The binder covers a largely helical face of its target, an endoribonuclease from Gammaproteobacteria. It is an 87-residue minibinder that meets this surface with its first helix and its first two strands.

Target sequence: MIAKSYIEGNLKQLNRLYNDAGTQKKELYYSKLAMLELCGWIEESMDDIAIRCANRILKEGENKTFVKNNVVKPIYGFEYKVHFRKMLMQIIGLVNMEKLERSVDPRKYAQLTSTLGALKVSRNNEAHTHIKGVARTIDAPSVTLHRFYLVYEGLKDFEAELKAMNM

Starting binder sequence: RRRRRRRDRDDREDRLLELLVRLYRRFRRPGRRSDARSVRLSIFQDDDGHVRFVLTFQFRNGNTLQVVIVFDDRSFSLELRFVRRRR

Modelled complex:
Amino acid sequence: MIAKSYIEGNLKQLNRLYNDAGTQKKELYYSKLAMLELCGWIEESMDDIAIRCANRILKEGENKTFVKNNVVKPIYGFEYKVHFRKMLMQIIGLVNMEKLERSVDPRKYAQLTSTLGALKVSRNNEAHTHIKGVARTIDAPSVTLHRFYLVYEGLKDFEAELKAMNM
Amino acid sequence: RRRRRRRDRDDREDRLLELLVRLYRRFRRPGRRSDARSVRLSIFQDDDGHVRFVLTFQFRNGNTLQVVIVFDDRSFSLELRFVRRRR
């Protein structure tokens, strides 16, 4: 089961600190911390879902080690298609991946994939050198907290459907 | 003069917070993960509004390093706490 209380608590506190910040610099850094916290939590949760799925369906320890070291560990990031889906389809196969995607709630699926895309853009924008010449905003922690709930609900739905498939 | 002192304090607080962000970004990234290392952010705010940020680094050998940054109305501090795992 993916964790909720620790990350929700941190994001709520960062939102409060942002609202009470006395300078734009503090607002910026609280926003950056919130985004980093969310992105890291997403990656950990995706990895956790994949590893638990593999541990449930595989019997041989060597095969479990292969998944951990060759499927989960080398994949970086939280994009739906190239990271999360890629991990899962390598573990459950493409036939089961298609079944899984058809069984998840289409609204939660759309919200999950859209939110992951927005987070990818936001993270890339933070890293771009063009910030110097263009007014650039980073999402406030309240936006990041909202995105947390959208991603959490989507990942929970994937986890529940995997369990319903005995995976 | 009081304005300069306040600005200097705000600048130092901003630098410490920037350091926190840099440390967290560097070690939170999955691509730099190893089985021997983990990083956790903890945020504590008391009823007086004092804020403590704690980055906890766990090493493979069981040793722990904590980077603690405290903000309050009158001061702030940076503290490093290293805890050796008992044998």
């Amino acid at each position: 089961m993916i964790a909720k209380s620790y990350i929700e608590g941190n994001l709520k506190q960062l939102n409060r600190l942002y609202n009470d910040a006395g300078t734009q610099k503090k607002e910026l850094y609280y926003s950056k911390l919130a985004m980093l916290e969310l992105c890291g939590w997403i990656e950990e949760s995706m990895d956790d879902i994949a590893i638990r799925c593999a541990n449930r369906i595989l019997k041989e320890g060597e095969n479990k080690t292969f998944v951990k070291n060759n499927v989960v560990k080398p994949i970086y990031g939280f994009e739906y298609k190239v990271h999360f889906r890629k991990m899962l389809m390598q573990i459950i196969g493409l036939v089961n991946m298609e079944k899984l995607e058809r069984s998840v709630d289409p609204r939660k699926y759309a919200q999950l994939t859209s939110t992951l895309g927005a987070l990818k853009v936001s993270r890339n924008n933070e890293a771009h050198t063009h910030i110097k010449g263009v007014a650039r905003t980073i999402d406030a922690p309240s936006v990041t907290l909202h995105r947390f709930y959208l991603v959490y609900e989507g990942l929970k739905d994937f986890e529940a459907e995997l369990k319903a498939m005995n995976m | 003069r009081r304005r300069r002192r306040r600005r200097d304090r705000d600048d130092r607080e901003d630098r410490l917070l920037e350091l926190l962000v840099r440390l967290y970004r560097r070690f939170r990234r999955p691509g730099r993960r190893s089985d021997a290392r983990s990083v956790r952010l903890s945020i504590f705010q008391d009823d007086d509004g004092h804020v403590r940020f704690v980055l906890t680094f766990q090493f493979r050998n069981g040793n722990t390093l904590q980077v603690v940054i405290v903000f309050d109305d009158r001061s702030f501090s940076l503290e490093l706490r290293f805890v050796r795992r008992r044998r």

On the target, the binder's helix lies over a stretch that runs from the basic K25 and K26, through the hydrophobic Y29, Y30, L33 and L36, to the acidic E37. The strands lie alongside, over target Y6, N10, Q13, L14 and L17.

All structures and outcomes here are computed, with each effect judged by comparing predicted interfaces, and none is measured. Every mutant is built on, and compared with, the parent sequence, meaning the best design up to that point.

## L41→A

L41→A, in the binder's first strand, is strongly disfavored by the calculation. In the parent sequence, L41 makes a backbone hydrogen bond to target N10, while the mutant has no reliably predicted binding arrangement.

Alanine has the same backbone groups as leucine, so that bond alone does not explain the result. The larger side chain may help hold the strand in place, and alanine is also less suited to strands in general.

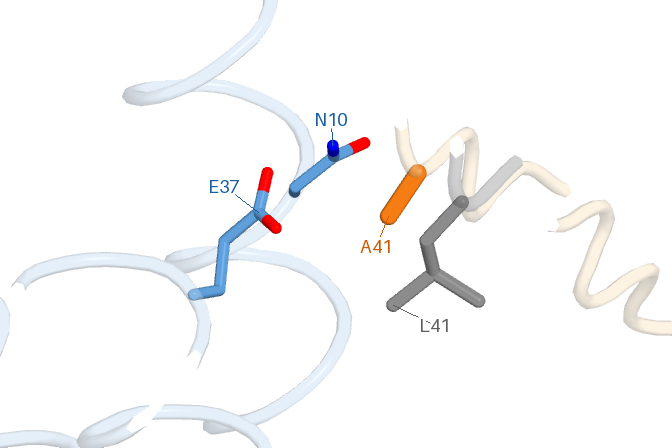
Binder L41→A beside target N10 and E37, with the old side chain in gray, the new one in orange and the target's residues in blue. Each close-up shows one of several predicted models, with close polar atoms joined by dashes; only those that persist from model to model count as bonds in the text.

## V51→S

The calculation disfavors V51→S, a change in the second strand. Binder V51 rests against target L17, whereas serine only grazes it. Binder L41 picks up a contact with target L33, but the mutant still falls behind. A small polar side chain is probably a poor partner for the target's leucine, which valine can cover with its methyl groups.

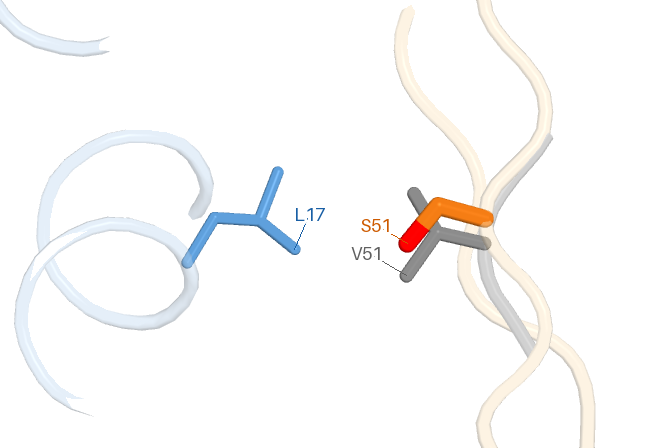
Binder V51→S next to target L17.

## I43→L

I43→L, in the first strand, is heavily disfavored. Binder I43 sits against target Q13 and L14, and with leucine there the model cannot place the binder with confidence.

The two residues have the same size and similar hydrophobicity, which points to shape. Isoleucine branches at the β-carbon, next to the backbone, a feature that suits strands. Leucine branches one carbon further out and may fit the site less well.

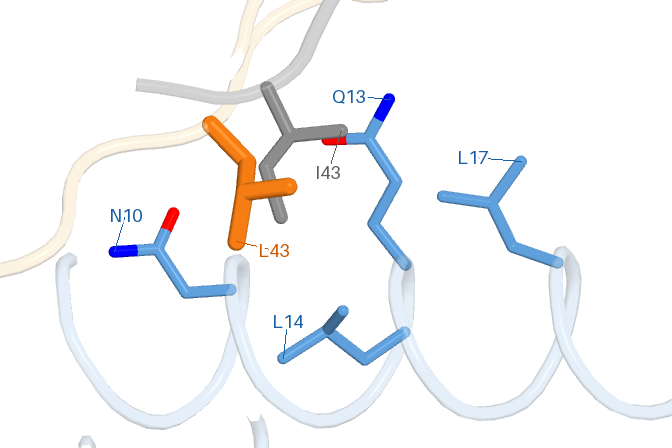
Binder I43→L among target N10, Q13, L14 and L17.

## L17→I/L20→F/R40→E/Q45→E

The combination L17→I/L20→F/R40→E/Q45→E is strongly disfavored by the calculation. In the parent's helix, L17 nestles against target K26, Y29 and Y30, and L20 meets target L33. In its first strand, R40 lies on target Y6 and Q45 hydrogen-bonds to target R16. The mutant yields no dependable complex.

The helix changes reshape the hydrophobic face, while the strand changes add negative charge. Any of them could be responsible, and this mutant cannot separate them.

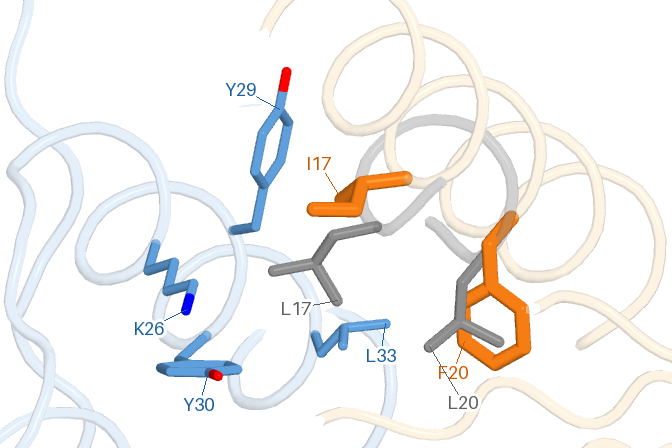
Binder L17→I and L20→F with target K26, Y29, Y30 and L33.

## D35→H

With D35→H, the calculation shows no real preference. This binder loop position is peripheral: aspartate just brushes target K73, and histidine makes no consistent contact. The possible attraction between aspartate and lysine seems to contribute little, and the parent sequence keeps D35.

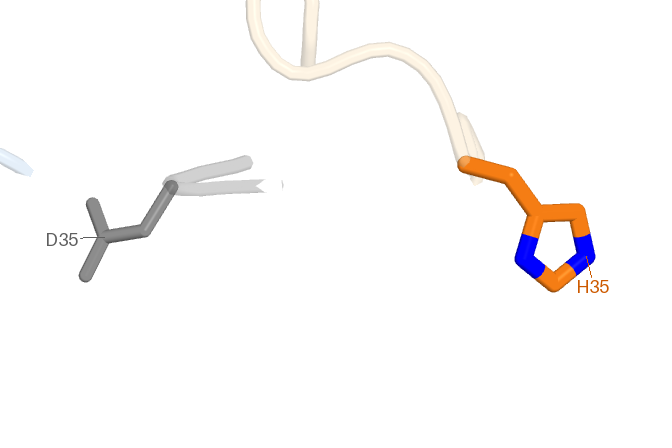
Binder D35→H, with the old binder laid onto the new pose and no target residue close enough to draw.

## I43→Q

I43→Q is disfavored by a wide margin. The isoleucine's packing against target Q13 and L14 gives way to a prediction with no trustworthy placement of the binder.

Glutamine is polar and flexible, but polarity cannot be the whole explanation at this position, since leucine also fares badly. Both lack a β-branch, which supports the inference that the site needs bulk close to the backbone.

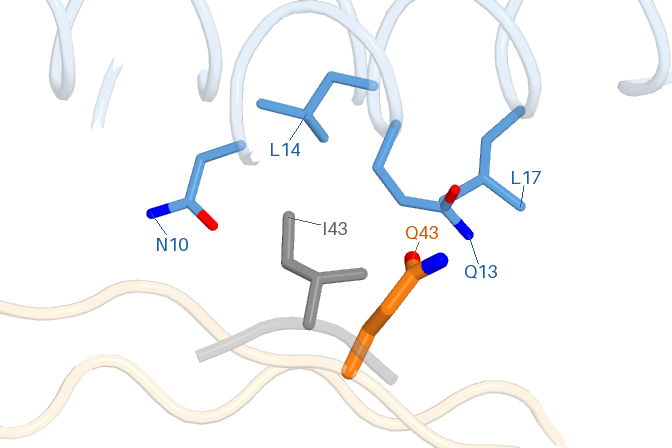
Binder I43→Q among target N10, Q13, L14 and L17.

## E13→W

The calculation strongly disfavors E13→W, in the binder's helix. Glutamate lies against target K26 and forms a salt bridge with it. With tryptophan, the docking becomes uncertain.

The change removes a negative charge facing a lysine and puts a large, rigid ring in its place. The lost charge pair, the added bulk or both could account for the result.

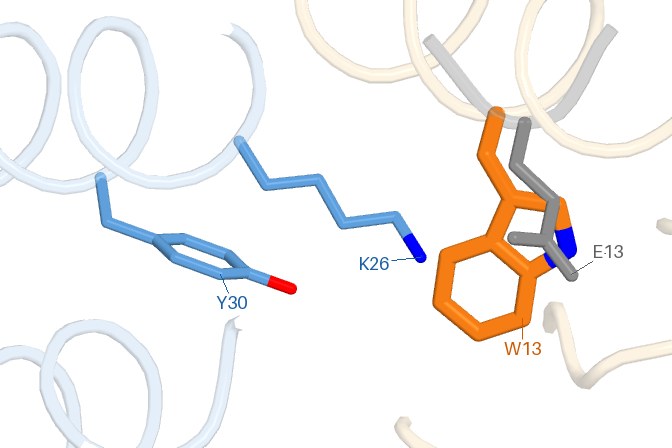
Binder E13→W near target K26 and Y30.

## E18→Q

E18→Q is neither favored nor disfavored to any clear degree. This helix position leans on target Y29 as either glutamate or glutamine, and binder R28 gains a salt bridge to target E37 without an overall benefit. The two side chains are nearly the same shape, so the tyrosine contact probably does not depend on charge. E18 stays in the parent sequence.

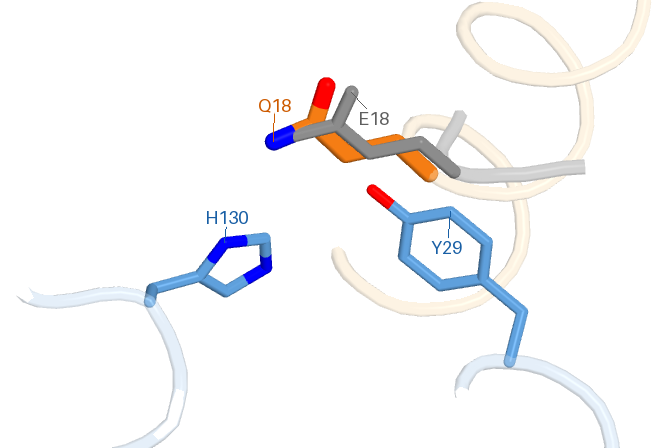
Binder E18→Q near target Y29 and H130.

## L17→M/E18→L/P30→I/R40→A

Together, L17→M/E18→L/P30→I/R40→A are heavily disfavored. In the parent sequence, binder L17 contacts target K26, Y29 and Y30, E18 shares the target's Y29, and R40 lies on target Y6. Binder P30, in a loop, has no regular partner. No convincing complex is predicted for the mutant.

Methionine is more flexible than leucine, alanine lacks arginine's reach, and replacing proline may loosen the loop. Binder positions 17 and 40 also change in the earlier four-change mutant, which makes them suspects without establishing either as the cause.

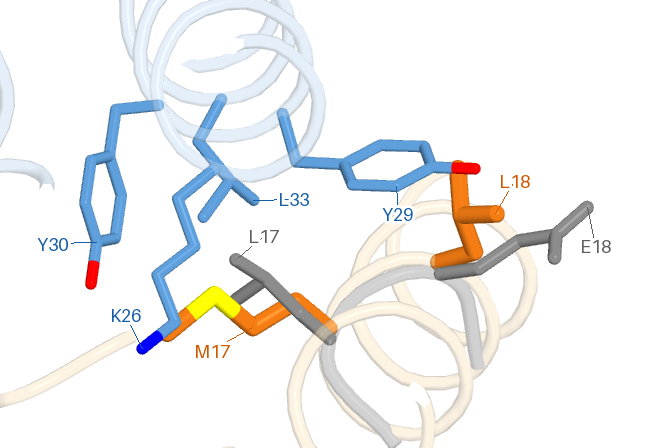
Binder L17→M and E18→L with target K26, Y29, Y30 and L33, the mutant laid onto the earlier design's pose.

## L17→D

On its own, L17→D is disfavored by the calculation. The binder shifts on the target, and aspartate touches target Y29 and H130 where leucine had covered K26, Y29 and Y30.

The shift reaches along the helix. Binder E13 loses its salt bridge to target K26 and settles against K25, while binder D14 and E18 lose their packing on target K25 and Y29, respectively. Binder L20 now meets target Y29, and binder Y24 meets target M35. A short, charged side chain is probably unable to fill the space by the two tyrosines, suggesting that leucine helps set the position of the whole helix.

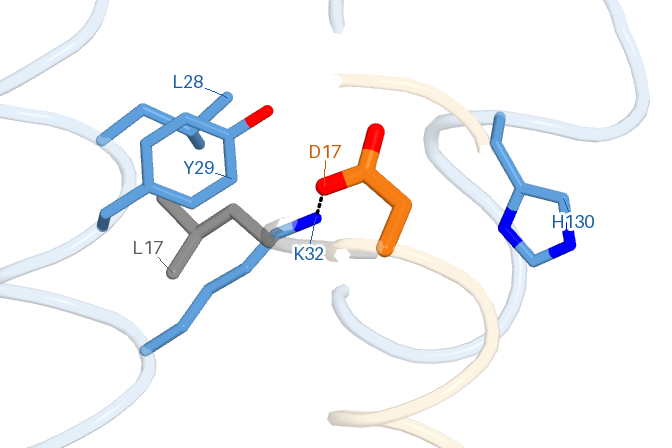
Binder L17→D with target L28, Y29, K32 and H130, the old binder laid onto the new pose.

## Y24→W/R28→A/P30→N/G31→A

The calculation comes out strongly against Y24→W/R28→A/P30→N/G31→A. In the parent's helix, Y24 lies on target L36 and E37 and hydrogen-bonds to the latter. In the following loop, R28 touches target G40 and pairs with target E44, while P30 and G31 make no lasting contact. The model finds no secure position for the mutant.

Tryptophan may be too large, alanine cannot form the salt bridge, and replacing proline and glycine alters the shapes open to the loop. Their individual effects remain unknown.

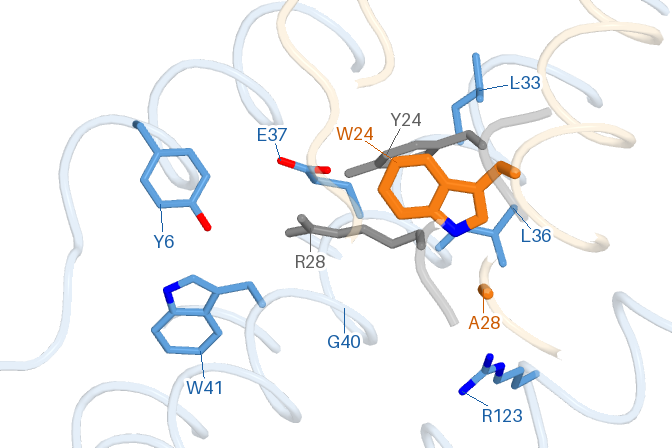
Binder Y24→W and R28→A with target Y6, L33, L36, E37, G40, W41 and R123.

## S42→D

S42→D, in the first strand, is favored by the calculation and enters the parent sequence. Serine has no consistent contact with the target, and aspartate only skims target Y6. So light a touch does not explain the gain. An acidic residue might offset some of the positive charge of this arginine-rich binder, but that is conjecture.

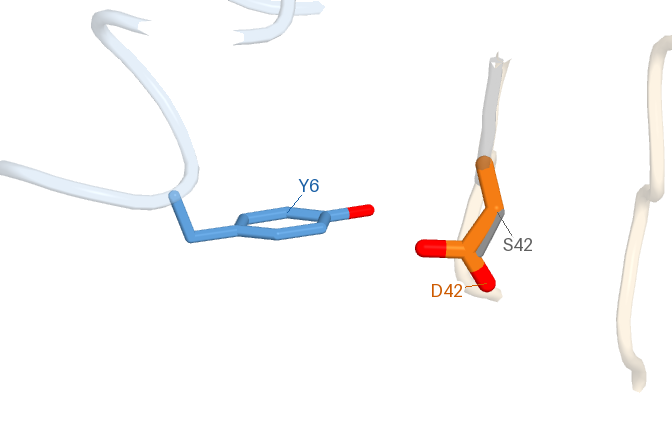
Binder S42→D beside target Y6.

## D14→E

The calculation favors D14→E, which is carried forward with D42. Aspartate at this helix position touches target K25. Glutamate keeps that contact, extends to target K26 and hydrogen-bonds to target T23. Elsewhere, binder D10 comes to rest on target T23, and binder L41 on target E37.

The charge is unchanged, so the benefit plausibly comes from the extra methylene group, which gives more reach across this basic patch. Glutamate is also generally better suited to helices than aspartate.

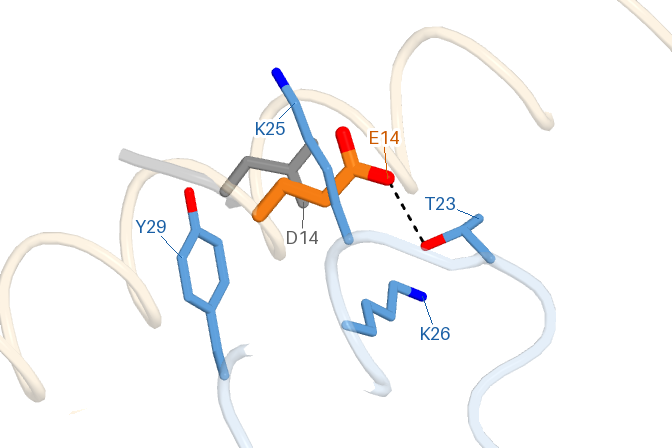
Binder D14→E with target T23, K25, K26 and Y29.

## Y24→F/R25→M/V39→T/I43→V

As a group, Y24→F/R25→M/V39→T/I43→V is favored, and all four changes join the parent sequence.

In the helix, F24 keeps the tyrosine's packing on target L36 and E37 but gives up its hydrogen bond. M25 stays on target L36, as arginine did. It loses a salt bridge to target E126, but also removes a positive charge that sat close to target K32, which may relieve repulsion.

In the strand, T39 makes a backbone hydrogen bond to target E44, where valine had no regular contact. V43 keeps the packing on target Q13 and L14 and adds a backbone hydrogen bond to target N10. Unlike leucine and glutamine, valine retains the β-branch, consistent with the shape preference inferred earlier.

Nearby, binder S38 now touches target E44. Binder L41 trades packing on target E37 for packing on L33, and a backbone bond to target Y6 for one to E37. The strand appears to seat differently, though no single change can be credited with the gain.

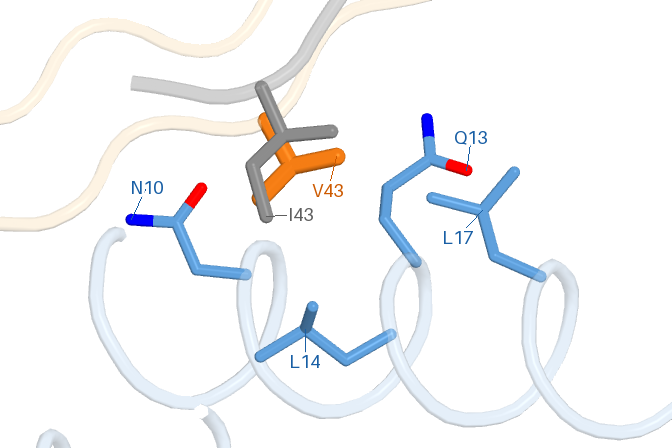
Binder I43→V among target N10, Q13, L14 and L17.

## F24→I/R29→Q/S38→G/Q45→W

F24→I/R29→Q/S38→G/Q45→W is disfavored by the calculation and is not retained. Binder I24 still meets target L36 but no longer spans to E37 as phenylalanine does. Binder position 29 remains marginal, grazing target R123 instead of A127. Binder G38 keeps only a trace of serine's contact with target E44, and that glutamate also loses its salt bridge with binder R28 and its bond to the backbone of binder T39.

There are gains too. Binder W45 spreads over target Q13, R16 and L17, where glutamine only brushed Q13, and binder M25 reaches target R123, E126 and A127. The added packing may be outweighed by the losses around target E37 and E44, but the four changes cannot be judged separately.

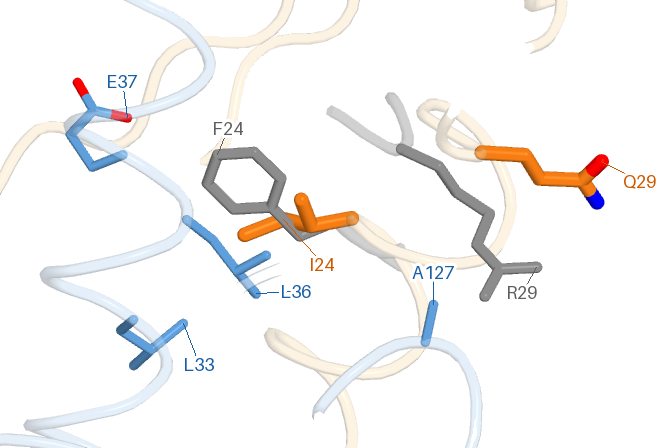
Binder F24→I and R29→Q with target L33, L36, E37 and A127.

## The best design

The best design carries D14→E/Y24→F/R25→M/V39→T/S42→D/I43→V. The calculation strongly favors it over the starting binder, and its interface is predicted with confidence.

Final binder sequence: RRRRRRRDRDDREERLLELLVRLFMRFRRPGRRSDARSTRLDVFQDDDGHVRFVLTFQFRNGNTLQVVIVFDDRSFSLELRFVRRRR

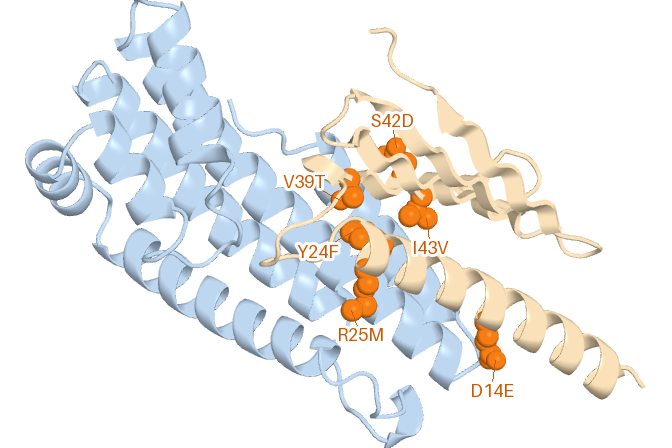
The whole final complex, with the target in pale blue, the binder in pale orange and the side chains that differ from the start as orange spheres.

## What the target wants

The predictions favor a binder helix that is acidic where it meets the target's lysines and hydrophobic further along. Binder D10 and E13 form salt bridges with target K26, and glutamate is preferred to aspartate at position 14, where it reaches target T23. Binder L17, L20, V21, F24 and M25 cover target Y29, Y30, L33 and L36. Of these, only L17 is tested alone, and the support for F24 and M25 comes from combined changes.

In the strands, the predictions favor leucine at binder position 41 and aspartate at 42, which hydrogen-bonds to target N10 in the final model. Position 43 appears to need a β-branched hydrophobic residue against target Q13 and L14, and valine is preferred to serine at 51, against target L17. Binder R28 and the backbone of T39 engage target E44, contacts that are probably worth preserving.

Binder positions 18 and 35 tolerate the single changes tried. The predictions argue against tryptophan at 13, aspartate at 17, alanine at 41, leucine or glutamine at 43, and serine at 51.